# Shaping an antibody against a DUF3768 protein

A tyrosine on a loop of the target sits between the antibody's heavy and light chains, touched by both. The target is a DUF3768 domain-containing protein from Sphingomonadales, and the binder is an antibody Fv. Nothing here is measured in a lab: the structures and the effect of each edit are computed predictions.

Target sequence: MTAGTLSRSERIGRLNDRARQAMGLACVAVATEGFRGLPEADQSRVRELVETYDAFTPDNDPYGERDFGTIYRDEDGRWTTSYPAQGKPTEKVFWKIDAYDRALQFGSEDPANPAVTRRVLTIMLASEY

Starting binder: VH: QVQLQESGPGLVAPSQSLSITCTVSGFSLSVNAINWVRQPPGKGLEWLGMIWLFPARRYNSALKSRLSISKDNSKSQVFLKMNSLHTDDTARYYCAREDFKELKYWGQGTTVTVSS VL: DIVLTQSPASLSASVGETVTITCRASGNTEKRIAWYQQKQGKSPQLLVYYASYLADGVPSRFSGSGSGTQYSLKINSLQPDDFGSYYCQHHDSSSKTFGGGTKLEIK

The two are predicted to dock like this:
């Protein structure tokens, strides 16, 4: 197979990477009420970790579309993309990307086609999910 | 804990409209998609449609001219409406929540009979 | 739209046997296949997602496999609680399609 033959999942994953890495420019970015209740510095740090997120594994991203991830706060108040080695998380934040039609009225007819798709990235507390 | 419960009319006449309410608890509709699935007596499952955050919707293409899905996030309720009923629309109707893009959490379902 | 054809439509088997149910898709589903179990009078329950991953709490005697257009659910050492109906399901990001189902009956 040539380098120009990508699976549908990998094509969607690359579009999701672009949306996440250029949040607000390449997607509609949404923060839930619970996430907005965090201190502003925590919100900013989490957004940075979402933009640079690469902690995908076959177990947490079985479809290979890179459209969901978890960010943890440890007992020292530090945010990480890995489950804390010591203690348990004091907060958990999820992010996810969903593909809609351009008018946000229906699901996208083809998430692999950016011409008919508008991506929405949502950041939320795990308790909201 | 995640829970979903359907509530519907039981018996409806042909050519009329069906309305079913899915009441949810243990999660927020503002961040979770809800799907509708039906099952005629003795037959298989048929996906009807789904509703997302904004709310965005998607419908089974064979039924979309008769379906409308809506929700009220503040009441934790999702609504299914189907117009121009036929006796073939007799079924158990389920609402279900997605998790990892799959329908992991299901209501008990509510039976609707379309009969004269 | 993708059409899913399940085989067999019904199957009789004894406790302790191993059975295999198949699901054929009209086009490449890229492993976007789930399997659901529905016991008589109950709501469907997710068994398998992404063709082969077991949902939480599902015994390891269930296994899913396949790629492209051909998928299978295998049940080793059938237990009395395994009898009921099984559905494969395809999804993309915005829609879902079920197979016609396989009814598994005790012999």
């Amino acid at each position: 197979m040539t380098a120009g033959t990508l699976s549908r999942s990998e094509r969607i994953g690359r579009l999701n990477d672009r949306a996440r890495q250029a949040m607000g420019l390449a997607c509609v970015a949404v923060a839930t009420e619970g996430f907005r209740g965090l201190p502003e510095a925590d919100q900013s740090r989490v957004r940075e970790l979402v933009e640079t997120y690469d902690a995908f594994t076959p177990d947490n991203d079985p479809y290979g579309e890179r459209d969901f991830g978890t960010i943890y706060r440890d007992e020292d108040g530090r945010w990480t993309t890995s489950y804390p080695a010591q203690g348990k998380p004091t907060e958990k934040v999820f992010w996810k990307i969903d593909a809609y039609d351009r008018a946000l009225q229906f699901g996208s007819e083809d998430p692999a086609n950016p011409a008919v798709t508008r991506r929405v990235l949502t950041i939320m507390l795990a308790s909201e999910y | 804990q995640v829970q979903l419960q359907e509530s519907g009319p039981g018996l409806v006449a042909p050519s009329q409209s069906l309305s079913i309410t899915c009441t949810v608890s243990g999660f927020s509709l503002s961040v979770n998609a809800i799907n509708w699935v039906r099952q005629p007596p003795g037959k298989g499952l048929e996906w009807l449609g789904m509703i997302w955050l904004f709310p965005a919707r998607r419908y089974n293409s064979a039924l979309k001219s008769r379906l409308s899905i809506s929700k009220d996030n503040s009441k934790s309720q999702v609504f299914l409406k189907m117009n121009s009923l036929h006796t073939d629309d007799t079924a158990r109707y389920y609402c279900a929540r997605e998790d990892f893009k799959e329908l992991k959490y299901w209501g008990q379902g509510t039976t609707v009979t379309v009969s004269s | 739209d993708i059409v899913l054809t399940q085989s067999p439509a019904s199957l009789s088997a004894s406790v302790g046997e191993t059975v295999t149910i198949t699901c054929r898709a009209s086009g490449n589903t890229e492993k976007r296949i789930a399997w659901y179990q529905q016991k008589q009078g109950k709501s469907p329950q997710l068994l398998v997602y992404y063709a082969s991953y077991l949902a939480d709490g599902v015994p390891s005697r269930f296994s899913g496999s396949g790629s492209g257009t051909q998928y299978s659910l295998k049940i080793n050492s059938l237990q009395p609680d395994d009898f009921g109906s099984y559905y494969c399901q395809h999804h993309d990001s915005s829609s879902k399609t079920f197979g016609g189902g396989t009814k598994l009956e005790i012999k």

Numbering is sequential along each chain. Binder residues are marked heavy or light, and all others belong to the target.

That tyrosine is Tyr63, with Pro62 on one side and acidic Glu65 and Asp67 on the other. Elsewhere, heavy CDR-H1 meets Glu128 and Tyr129, and heavy CDR-H2 lies along the stretch from Tyr100 to Glu109. Each step edits the template, meaning the best design so far.

## Step 1: Light D92Y

Light Asp92, in CDR-L3, has no lasting contact with the target. In the prediction, D92Y appears beneficial to binding, and it enters the template.

The tyrosine rests against Arg8 and Pro111 and hydrogen-bonds to Asp110. Its ring probably reaches surface that the short aspartate cannot, and removing a negative charge near Glu109 and Asp110 may also help.

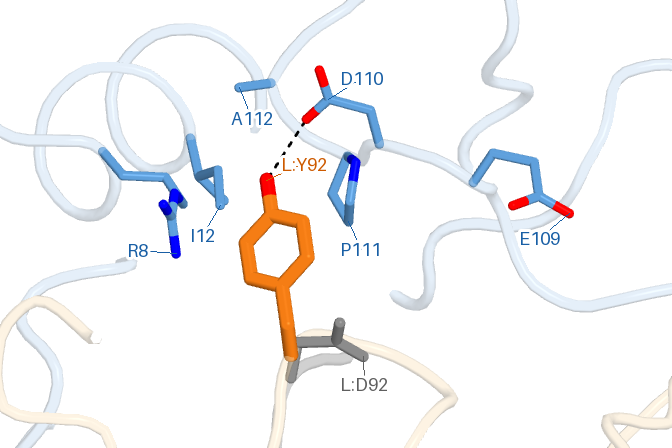
Light D92Y, with the old side chain gray, the new one orange, and target residues including Arg8, Asp110 and Pro111 blue. Only one of the repeated predictions is pictured each time, with dashes for its possible hydrogen bonds; the text goes by what most predictions agree on, which may be fewer bonds.

## Step 2: Light R32Y

Light Arg32, in CDR-L1, forms a salt bridge with Glu65, hydrogen-bonds to Ser9 and touches Tyr63, while lying close to Arg8. Bearing the R32Y substitution, the binder is predicted to bind the target more strongly, so this edit is also kept.

The ring nestles among Arg8, Ser9, Tyr63 and Glu65, hydrogen-bonding to the last. Light Glu30 gains a salt bridge with Arg11, although light Tyr92 lets go of Asp110 and Pro111. Tyrosine likely relieves repulsion from Arg8 while still giving Glu65 a partner.

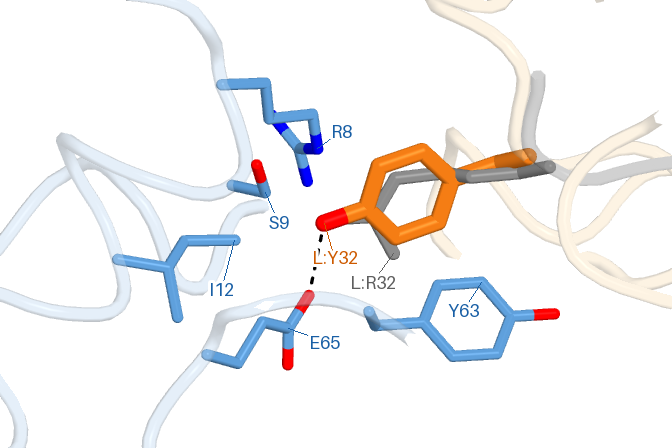
Light R32Y among target Arg8, Ser9, Tyr63 and Glu65.

## Step 3: Light Y49F

Light Tyr49, a framework residue, lies against Pro62 and Tyr63. With Y49F, predicted binding holds steady, and the template is unchanged.

Phenylalanine keeps only the Pro62 contact, and light Tyr50 loses a backbone hydrogen bond with Tyr63. The hydroxyl of light Tyr49 seems to contribute little.

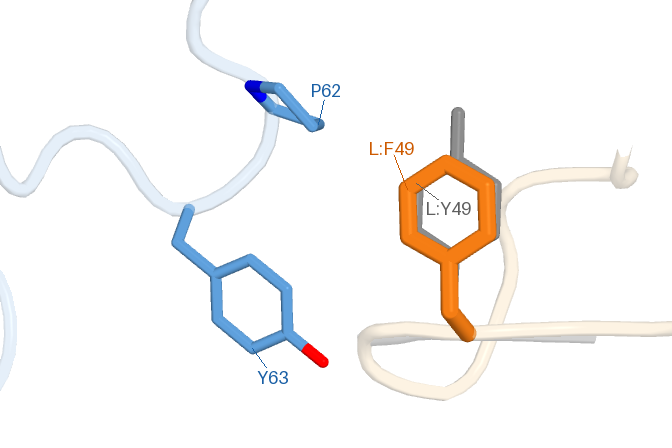
Light Y49F beside target Pro62 and Tyr63.

## Step 4: Heavy F27Y

Heavy Phe27, in CDR-H1, just grazes Glu128 and Tyr129. If F27Y is applied, binding is expected to go down, so phenylalanine stays.

The tyrosine makes no persistent target contact, which does little to explain the drop. Its hydroxyl may disturb how the loop sits.

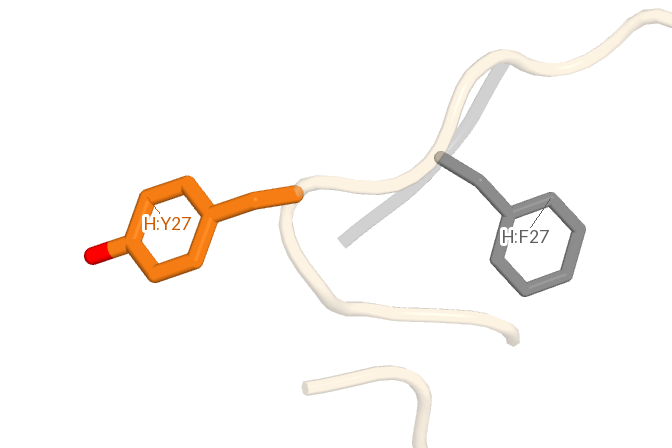
Heavy F27Y, with the old binder laid onto the new pose and no target residue near enough to draw.

## Step 5: Heavy F54Y

Heavy Phe54, in CDR-H2, presses against the target's Tyr100 and Val120. The F54Y variant is modelled to bind the target about as well and is not adopted.

The new ring touches Val30 and Val120, while heavy Trp52 loses a hydrogen bond to the target's Tyr100. This largely hydrophobic patch apparently accepts either aromatic residue.

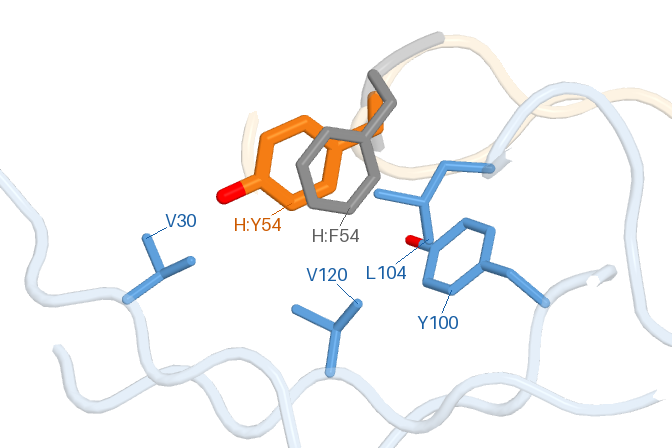
Heavy F54Y near target Val30, Tyr100, Leu104 and Val120.

## Step 6: Heavy S28N

Heavy Ser28, in CDR-H1, touches Glu128, and their backbones share a hydrogen bond. S28N appears inconsequential for predicted binding, and the template keeps serine.

Asparagine also touches Glu128 and bonds to its backbone, so one small polar residue seems to stand in for the other.

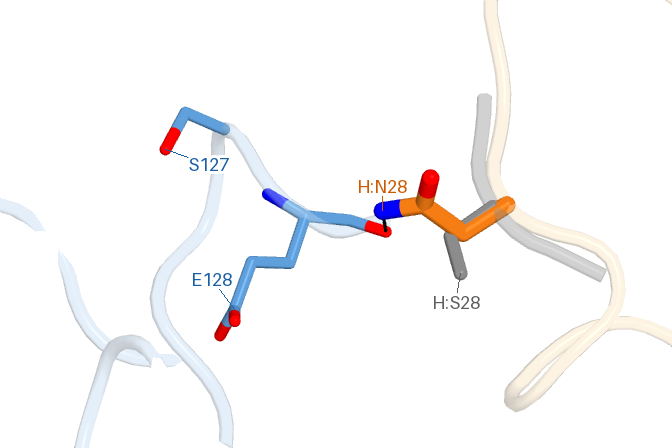
Heavy S28N next to target Ser127 and Glu128.

## Step 7: Heavy K101S

Heavy Lys101, in CDR-H3, lies along Tyr63 and Glu65 and forms salt bridges with Glu65 and Asp67. Bearing K101S, the binder is predicted to bind far less strongly, and the edit is dropped.

The modelled complex is too uncertain for new contacts to be read. The likely cause is that serine has neither the reach nor the charge to pair with the acidic loop.

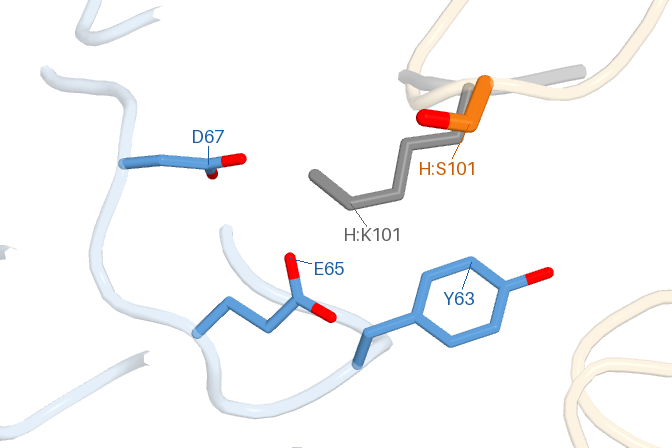
Heavy K101S with target Tyr63, Glu65 and Asp67.

## Step 8: Heavy F100H

Heavy Phe100, also in CDR-H3, leans on Phe68. With F100H, computed binding improves, and histidine joins the template.

It retains Phe68, adds contacts with Asn60 and Pro62, and hydrogen-bonds to the Asn60 backbone. A smaller ring with polar nitrogens probably suits this mix of hydrophobic surface and exposed backbone, even though heavy Trp52 loses some contacts elsewhere.

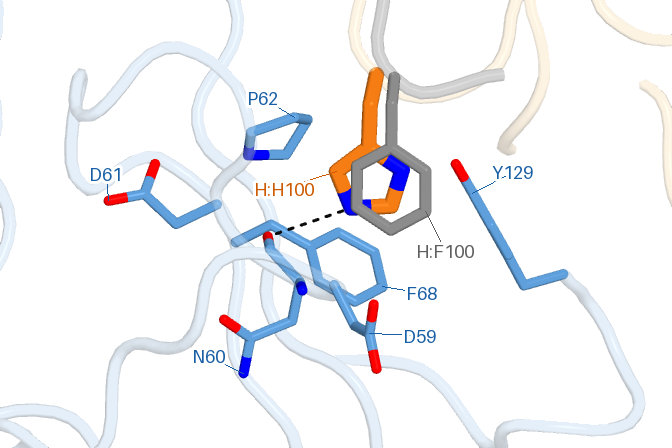
Heavy F100H among target residues including Asn60, Pro62 and Phe68.

## Step 9: Heavy K104D

Heavy Lys104, in CDR-H3, makes no consistent contact with the target. If K104D is applied, binding is expected to fall, so lysine remains.

Aspartate makes none either, but other interactions disappear, including heavy Glu102's packing against Tyr63 and light Tyr50's hydrogen bond to Ser9. Reversing the charge may act indirectly, by shifting nearby loops.

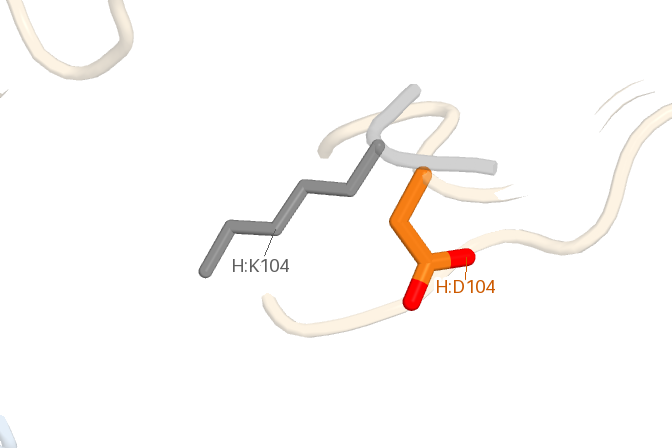
Heavy K104D, with no target residue close enough to show.

## Step 10: Heavy H100Y

Heavy His100 bonds to the Asn60 backbone and touches Asn60, Pro62 and Phe68. The H100Y variant is predicted to bind the target worse and is set aside.

Tyrosine touches only Phe68, as phenylalanine does, and heavy Asp99 loses its hydrogen bond to Tyr129. A polar group alone seems insufficient: histidine's size and nitrogen placement probably matter.

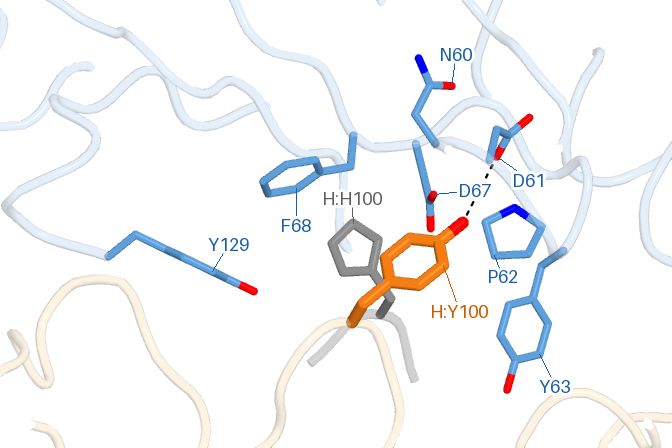
Heavy H100Y near target Asn60, Pro62, Phe68 and Tyr129.

## Step 11: Light Y49D

Light Tyr49 still rests on Pro62 and Tyr63. Y49D appears detrimental to predicted binding, so tyrosine is retained.

Aspartate touches both residues, but heavy His100 loses Pro62 as light Tyr50 and light Tyr53 gain it. Since phenylalanine is tolerated here, the position probably prefers a neutral ring to a short, charged side chain beside an acidic loop.

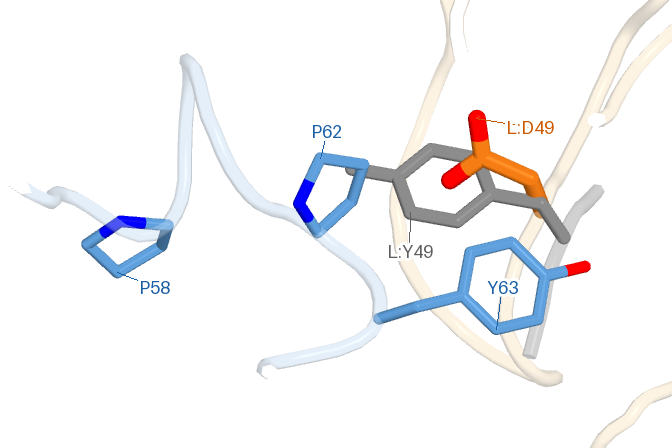
Light Y49D beside target Pro58, Pro62 and Tyr63.

## Step 12: Light E30M

Light Glu30, in CDR-L1, touches Arg8, hydrogen-bonds to its backbone and forms a salt bridge with Arg11. Bearing E30M, the binder is computed to bind much less strongly, and the template keeps glutamate.

Methionine still touches Arg8 but makes neither polar interaction, and heavy His100 loses its bond to Asn60. The two side chains are similar in length, which points to the carboxylate as what this basic helix needs.

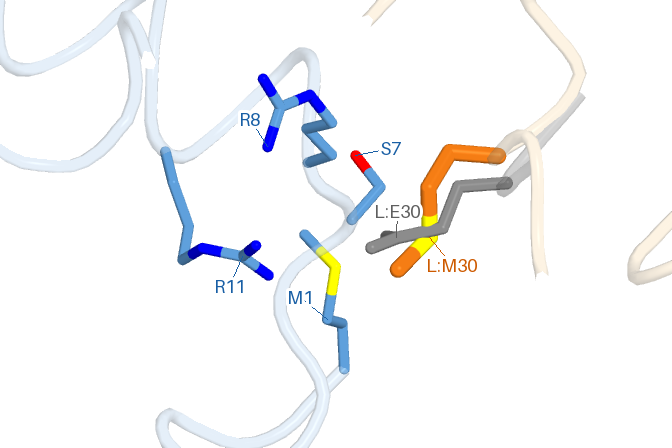
Light E30M with target Ser7, Arg8 and Arg11.

## Step 13: Heavy R57L

Heavy Arg57, in CDR-H2, pairs with Gln105 through a hydrogen bond between their backbones. With R57L, modelled binding holds steady, and the template stands.

Leucine keeps that bond, adds a similar one with Gly107 and touches Phe106. Main-chain pairing probably matters more than the side chain here, and added contacts need not bring a gain.

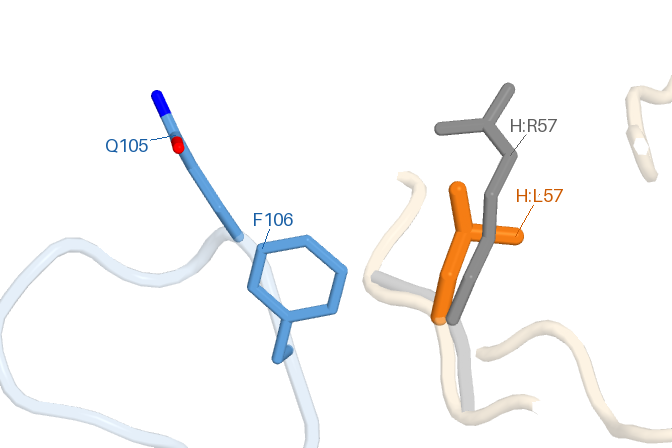
Heavy R57L alongside target Gln105 and Phe106.

## Step 14: Heavy R97L

Heavy Arg97, at the base of CDR-H3, hydrogen-bonds to the backbone of Tyr129. If R97L is applied, binding is expected to go down, so arginine stays.

Leucine finds no lasting target contact. Heavy Ser28 also loses its backbone bond to Glu128, and heavy Val31 stops touching that residue. Arginine's long, hydrogen-donating side chain may hold this end of the target against CDR-H1.

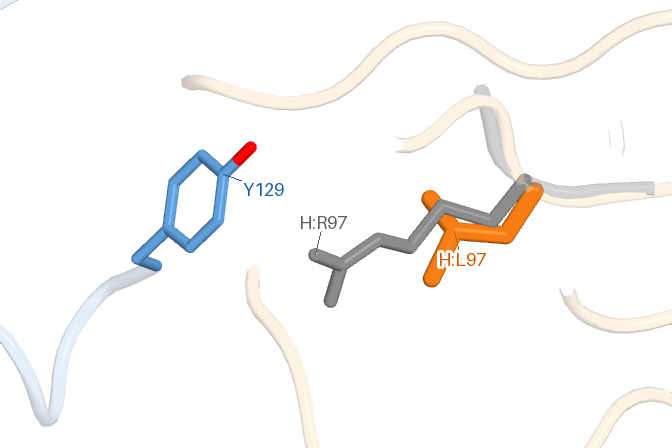
Heavy R97L near target Tyr129.

## The resulting design

The best design carries light D92Y + light R32Y + heavy F100H. It is predicted to bind far better than the starting binder, and its interface is modelled with confidence.

Final binder: VH: QVQLQESGPGLVAPSQSLSITCTVSGFSLSVNAINWVRQPPGKGLEWLGMIWLFPARRYNSALKSRLSISKDNSKSQVFLKMNSLHTDDTARYYCAREDHKELKYWGQGTTVTVSS VL: DIVLTQSPASLSASVGETVTITCRASGNTEKYIAWYQQKQGKSPQLLVYYASYLADGVPSRFSGSGSGTQYSLKINSLQPDDFGSYYCQHHYSSSKTFGGGTKLEIK

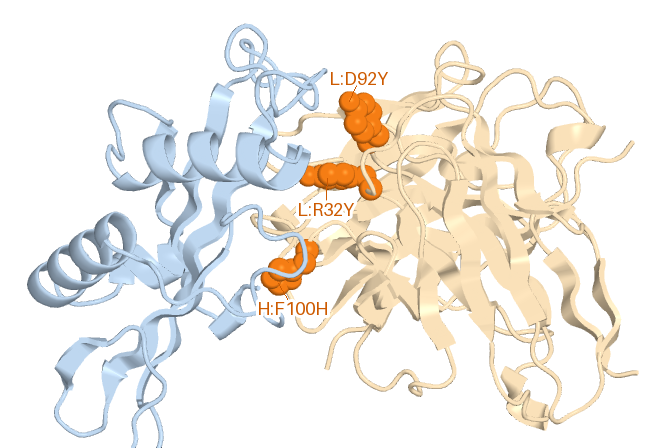
The whole final complex, with the target pale blue, the binder pale orange and the side chains that differ from the start as orange spheres.

## What this target wants

The predictions favor charges matched to each patch: positive heavy Lys101 for Glu65 and Asp67, and negative light Glu30 for Arg11. Replacing either with a neutral residue brings the largest predicted losses.

They also favor tyrosines at light 32 and light 92 against Arg8, and an aromatic ring at light 49 against Pro62. Tyr63 stays enclosed by both chains, hydrogen-bonded to heavy Glu102 and light His91. Exposed target backbone suits well-placed polar groups, with heavy His100 at Asn60 and heavy Arg97 at Tyr129. Heavy positions 28, 54 and 57 tolerate the substitutions tried, without a predicted gain.

The predictions disfavor arginine at light 32 beside Arg8, aspartate at light 49 or light 92, larger rings at heavy 100 and leucine at heavy 97. Positions with little direct contact also deserve care, since tyrosine at heavy 27 and aspartate at heavy 104 each weaken predicted binding.